# Fitting a nanobody to an SgcJ/EcaC family oxidoreductase

A methionine at the very start of the target chain sits in the middle of this binding site, with strands and loops on either side. The target is an SgcJ/EcaC family oxidoreductase from Actinomycetes, possibly a single domain of it, and the binder is a nanobody. All structures and binding changes here are computed, not measured.

Target sequence: MVGLFERQAATWNAGDAAGYAACFTLDAEYVTWVGTRYRGRADIERSHAALFRRFLRGTTMRWEIISVRTLAGGTAVVLTRGDVAKPRPRRLTRVQTYVVVDSPEGLQVASFHNTRRRPLIESLSFRAAPQTRPAG

Starting nanobody: QVQLAETGGGLVQPGGARTLSCAASESISSLNGVGWYRQAPGKPRELVAEIFRSGMIFYGDSLKGRFTISRDNAANTVNLQMNNLAPEDTALYYCNALLKKRKTHKPYWGQGTQVTVSS

A model of the two together, with the target as the first chain:
């Protein structure tokens, strides 16, 4: 598990769109924090090649595993905190869901969903409706 | 803080077998994933096998069923049985574990044990 995230970060940090996309299954679903959907490894590679030349150039990725939940059929749901920034993230402002599968090519991401936290909105909502605070 | 100690490395002939053992300073039942990784010179570190608390096992890229990971709760070890070894299996083999710390899981690495497949 950790090696998959290390490879993902290393390929991102190198601006290696092909290597980054190879962390995903051929038919992977990929949703960015702004809601853009890429479908399949080829779409992930093409989009990130363009992004690495422009908006993402010089960024590095950090990540932390919140949880790993194993499912039947060689599948795991992994929750993470993460972020990318120049030269590196000081805070992890994203919460992410990965569906990881055991494939013939090793561990790969079948689905990725990125969410940006809004801690001020969250804090106000919890003050207004304390019952919405997570249990644990 | 978990300390991981790998044993069982060394020189082995092609076609031979070897068992690597990872001993942990914490109970392996408190670790959510214990895995074996390997790194050959000039190559990135790659997953060999990982076993989770659930008993679910993930194997790395195409190992042709030659490697088996198992948990020994009594010995507090996670073992890697390697069969039909070839020169391309020559690498530094690392144990890795995930330990829950507050709200996240933190990875911990051992120092590694060298496996060298001659000729």
């Amino acid at each position: 598990m950790v090696g998959l995230f290390e490879r993902q970060a290393a390929t991102w940090n190198a601006g290696d769109a092909a290597g980054y996309a190879a962390c995903f299954t051929l038919d992977a679903e990929y949703v960015t924090w702004v809601g853009t959907r890429y479908r399949g490894r080829a779409d992930i590679e093409r989009s990130h090649a363009a992004l690495f030349r422009r908006f993402l150039r010089g960024t590095t990725m950090r990540w932390e595993i919140i949880s790993v939940r194993t499912l039947a059929g060689g599948t795991a749901v992994v929750l993470t905190r993460g972020d990318v920034a120049k030269p590196r993230p000081r805070r992890l402002t994203r919460v992410q869901t990965y569906v990881v599968v055991d494939s013939p090519e090793g561990l790969q991401v079948a689905s990725f969903h990125n969410t940006r936290r809004r801690p001020l909105i969250e804090s106000l909502s919890f003050r207004a409706a304390p019952q919405t605070r997570p249990a644990g | 803080q978990v300390q991981l100690a790998e044993t069982g490395g060394g020189l082995v002939q092609p076609g031979g077998a070897r068992t690597l053992s990872c001993a942990a300073s914490e109970s392996i039942s408190s670790l959510n994933g214990v895995g074996w990784y390997r790194q050959a010179p000039g190559k990135p570190r790659e997953l060999v096998a990982e076993i989770f608390r659930s008993g679910m096992i993930f194997y790395g890229d195409s190992l042709k069923g030659r490697f088996t990971i198992s948990r020994d709760n009594a010995a507090n070890t996670v073992n890697l049985q390697m069969n039909n070894l070839a020169p391309e299996d020559t690498a530094l083999y690392y144990c890795n574990a995930l330990l829950k710390k507050r709200k996240t899981h933190k990875p911990y690495w051992g120092q590694g044990t060298q496996v060298t497949v001659s000729s």

Numbering runs sequentially along each chain, with no antibody scheme. Each round makes one or more swaps in the binder and compares the variant with the best design so far.

## CDR2 and the target's N-terminus

Round 1. Would adopting E50R and M56L, both in CDR2, improve the starting design?

Result: No, a large predicted setback. Binder E50 normally lies against target M1 and hydrogen-bonds to its backbone, while binder M56 rests on target T70 and A72. The variant cannot be placed reliably. Arginine may be unwelcome beside the target's amino terminus, but the two swaps cannot be separated.

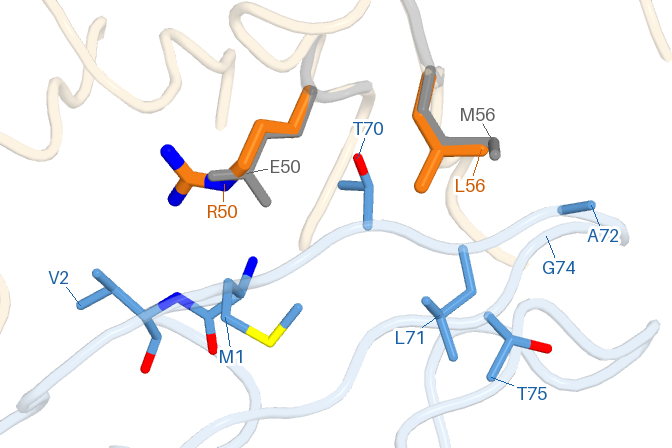
E50R and M56L overlaid on the earlier pose near target M1, T70 and A72, with old side chains gray, new ones orange and target residues blue. The close-ups each come from a single predicted structure, whose polar contacts are dashed; the discussion ignores those that don't recur across predictions.

Round 2. Suppose we are deciding whether to order the F58M variant. Does it bind better or worse?

Result: Better; predicted binding improves. This CDR2 side chain keeps target D102 and L107 but trades M1, G74 and A76 for T75, V100 and V101. Binder Y59 gains a backbone hydrogen bond to target D102, while binder M56 leaves target A72. Flexible methionine probably fits this largely nonpolar patch better than a rigid ring. F58M is carried forward.

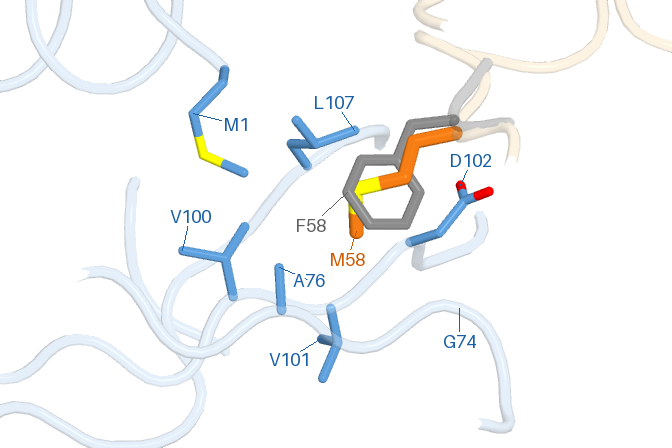
F58M among target M1, A76, V100, V101, D102 and L107.

Round 3. Would S54R with N96S count as affinity maturation?

Result: No, predicted affinity erodes badly. Binder S54 in CDR2 hydrogen-bonds to target T70, and N96 in CDR3 touches target V2 in the starting design. No trustworthy pose emerges for the variant, so either swap could be responsible.

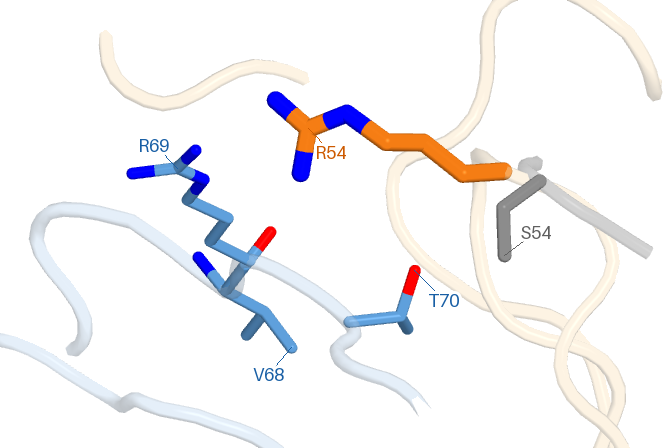
S54R overlaid on the earlier pose beside target V68, R69 and T70.

Round 4. Does S54F alone improve affinity?

Result: No, predicted affinity drops steeply. Again the complex has no dependable arrangement. Phenylalanine is bulky and lacks the hydroxyl that bonds to target T70. This single swap suggests that serine's small size, its hydrogen bond or both matter.

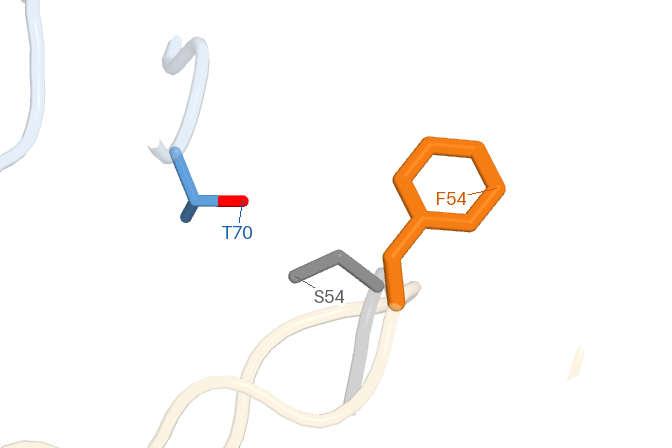
S54F beside target T70.

Round 5. Should we worry that S54G with L98R might harm binding?

Result: Yes, binding is predicted to worsen greatly. The model settles on no clear pose. Glycine removes the hydroxyl facing target T70, and arginine puts a charge where CDR3's L98 meets nonpolar target V2 and I65. Both are plausible costs.

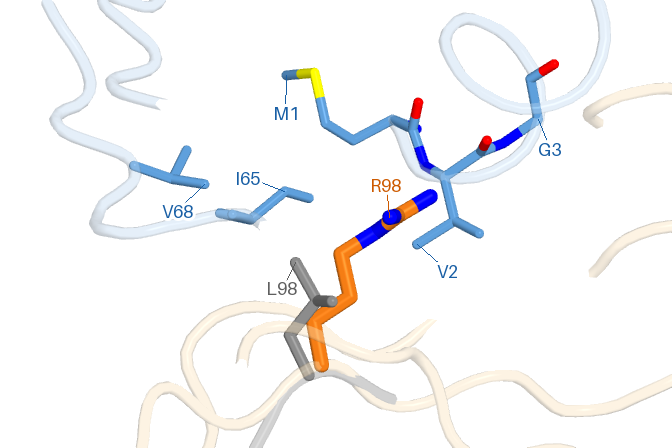
L98R overlaid on the earlier pose near target M1, V2 and I65.

## The strand edge and the patch around target L107

Round 6. Is the CDR3 variant with K103R and H105L a stronger or weaker binder?

Result: Stronger, by prediction. Binder L105 keeps histidine's backbone pairing with target I65 and extends its packing from I65 to S67 and V68. That may outweigh the lost hydrogen bonds, from binder H105 to target I66 and binder N32 to target V68, and binder L98's lost contact with target I65. Binder R103 only grazes target I66, R81 and G136, much as lysine grazed I66. Leucine looks the likelier contributor, though neither swap is tested alone. Both are kept.

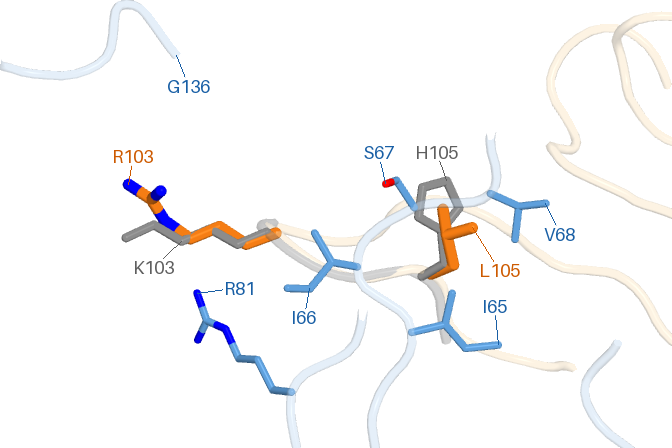
K103R and H105L beside target I65, I66, S67, V68 and R81.

Round 7. Would adopting M58R improve on the best design so far?

Result: No, a major predicted setback. Arginine makes a salt bridge with target D102 and a hydrogen bond to the target G74 backbone, and binder D61 bonds to target G106. But packing on target V100 and V101 disappears, as do binder Y59's bond to target D102 and binder L47's contact with target L107. The new polar links apparently cannot pay for the lost fit.

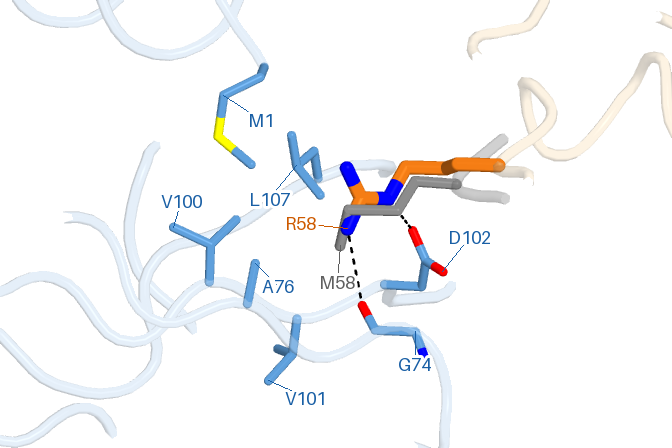
M58R among target G74, V100, V101, D102 and L107.

Round 8. If we order Y59F in CDR2 with T104I in CDR3, should we expect better or worse binding?

Result: Neither; predicted binding is about the same. Binder position 59 bonds to target D102 through its backbone, which needs no tyrosine hydroxyl. Binder I104 rests on target E64 just as threonine does. The swaps are set aside.

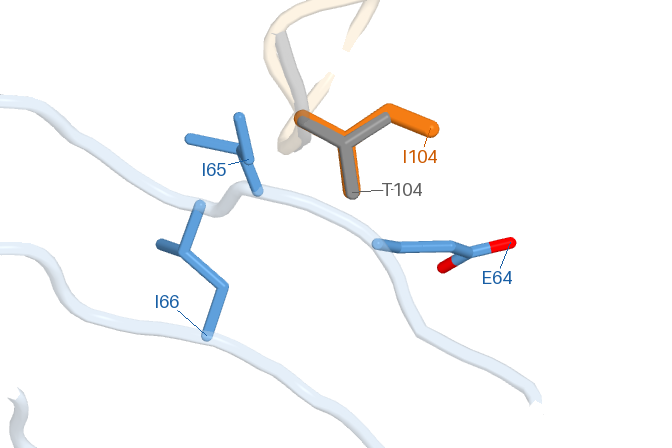
T104I beside target E64, I65 and I66.

Round 9. Would L98F with R103Y count as affinity maturation?

Result: No, predicted affinity erodes. Binder F98 reaches beyond target V2 to M1 and I65, binder Y103 and T104 hydrogen-bond to target R81, and binder W109 meets target V2. Binder M58 exchanges target V101 for T75. These mostly added contacts do not explain the decline.

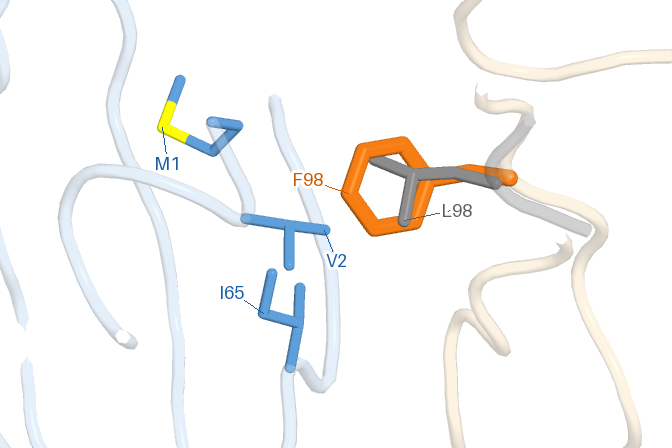
L98F beside target M1, V2 and I65.

## The strands flanking target M1

Round 10. Does F52Y in CDR2 improve affinity?

Result: No, predicted affinity holds steady. The ring loses contact with target M1 but stays on V68 and T70, and the added hydroxyl finds no target partner. Either aromatic residue seems to serve, and F52 stays.

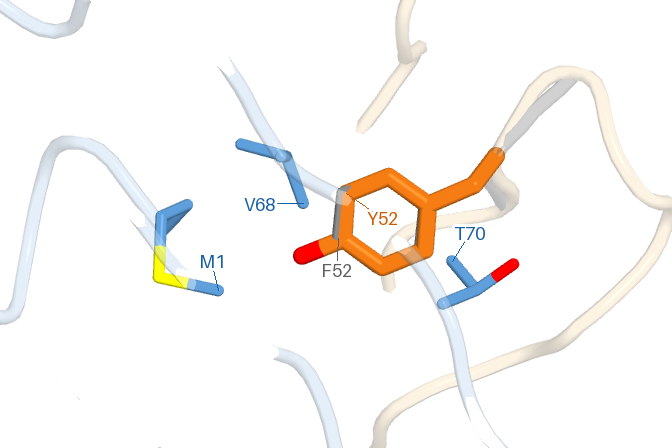
F52Y beside target M1, V68 and T70.

Round 11. Should we worry that T104Q with L105W might harm binding?

Result: No, the pair seems to leave predicted binding alone. Binder Q104 still rests on target E64. Binder W105 keeps the backbone pairing and packing with target I65 but gives up S67 and V68. Meanwhile binder N96 and L98 regain target V2 and I65 respectively, so gains and losses may cancel. Neither swap is kept.

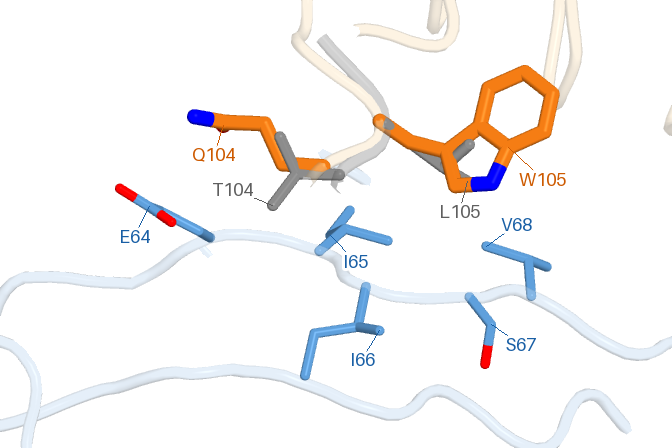
T104Q and L105W along target E64, I65, S67 and V68.

Round 12. Is the variant with F52L and S54R a stronger or weaker binder?

Result: Much weaker, by prediction. Binder L52 keeps target T70 but loses M1 and V68, and binder R54 merely brushes T70 where serine bonds to it. Binder M58 also shifts toward target M1 and away from V100, V101 and D102. The disturbance seems to spread along CDR2, with neither swap singled out.

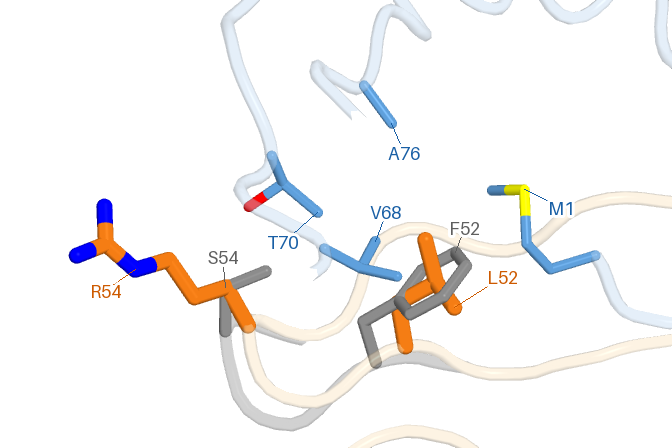
F52L and S54R near target M1, V68 and T70.

Round 13. Would adopting Y59L and T104F improve on the best design so far?

Result: Yes, a predicted improvement. Binder L59 retains the backbone bond to target D102 and adds packing on D102, G106 and L107. Binder F104 spreads from target E64 across I65, I66 and R81, and binder M58 picks up target A76. Leucine may fit the loop better than the rings tried at 59, while phenylalanine covers strand surface that threonine, isoleucine and glutamine miss. The pair shares the credit and is carried forward.

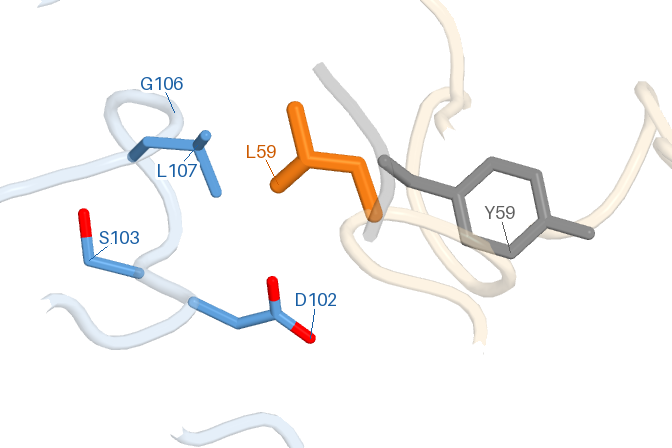
Y59L beside target D102, S103, G106 and L107.

## Around target V2 and T70

Round 14. If we order S54P with L98F, should we expect better or worse binding?

Result: Worse; predicted binding falls sharply. Binder P54 has no lasting contact to replace the bond to target T70. Binder M58 loses target V100 and V101, and binder L59 loses its bond to target D102. Binder F98 again adds target M1 and I65, and binder Y37 and W109 pack on target V2. Proline may distort CDR2, but L98F could also contribute.

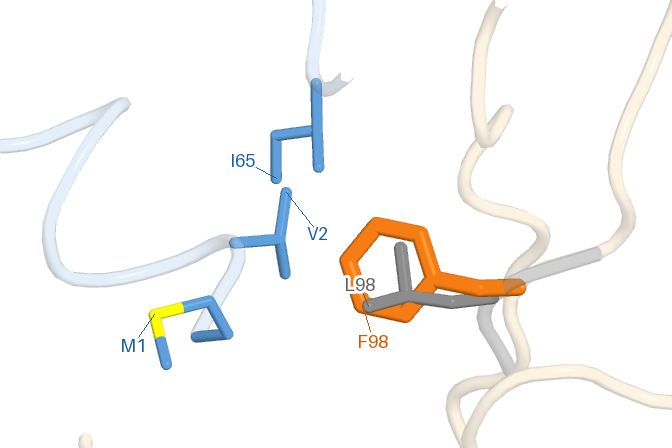
L98F near target M1, V2 and I65.

Round 15. Would E50P with L98I count as affinity maturation?

Result: No, predicted affinity erodes severely. The variant has no convincing placement. Proline cannot make binder E50's hydrogen bond to target M1 and may disrupt the binder's own strand. The effect of isoleucine against target V2 remains unresolved.

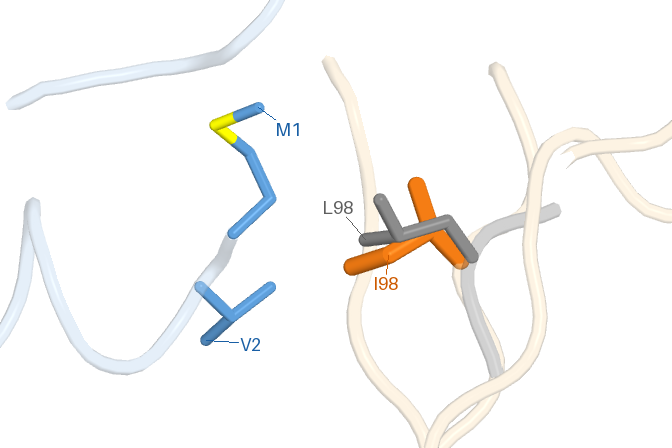
L98I overlaid on the earlier pose beside target M1 and V2.

## The assembled interface

The best design overall comes from round 13 and carries F58M, Y59L, K103R, T104F and H105L. It is predicted to bind far better than the starting nanobody, with a confidently modelled interface.

Final nanobody: QVQLAETGGGLVQPGGARTLSCAASESISSLNGVGWYRQAPGKPRELVAEIFRSGMIMLGDSLKGRFTISRDNAANTVNLQMNNLAPEDTALYYCNALLKKRRFLKPYWGQGTQVTVSS

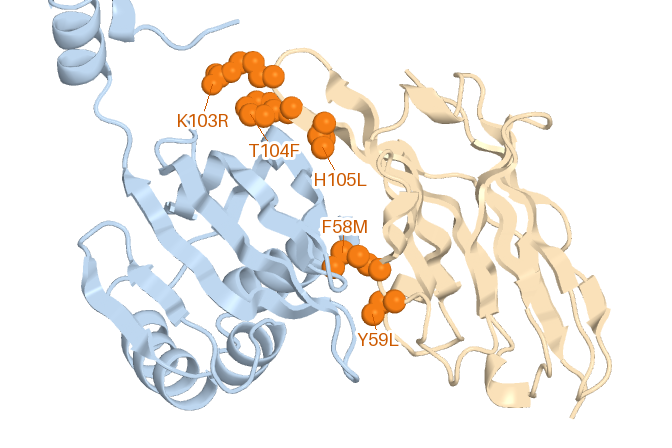
The final complex, with the target pale blue, the binder pale orange and side chains that differ from the start as orange spheres.

## What this target wants

The predictions favor polar anchors surrounded by nonpolar packing. Binder Y37 and E50 hydrogen-bond to the target's N-terminal backbone, and binder S54 to target T70. Salt bridges join binder R45 to target E6 and binder K106 to target E64, though these two and Y37 are never varied.

In CDR2, the predictions favor an aromatic ring at 52 over target V68 and T70, and flexible, uncharged methionine at 58 against target V100, V101 and L107. Leucine at 59, beside the target's D102 loop, is favored together with phenylalanine at 104 in CDR3, which lies across target E64 to I66. Binder position 105 pairs with the target I65 backbone, and leucine suits it. The value of binder R103 is uncertain, since it ends up near the like charge of target R81.

The predictions argue against arginine at 58, despite its salt bridge, and against replacing S54. Every variant altering binder E50 or L98 also fares worse, although always alongside another swap, so keeping both is the cautious choice.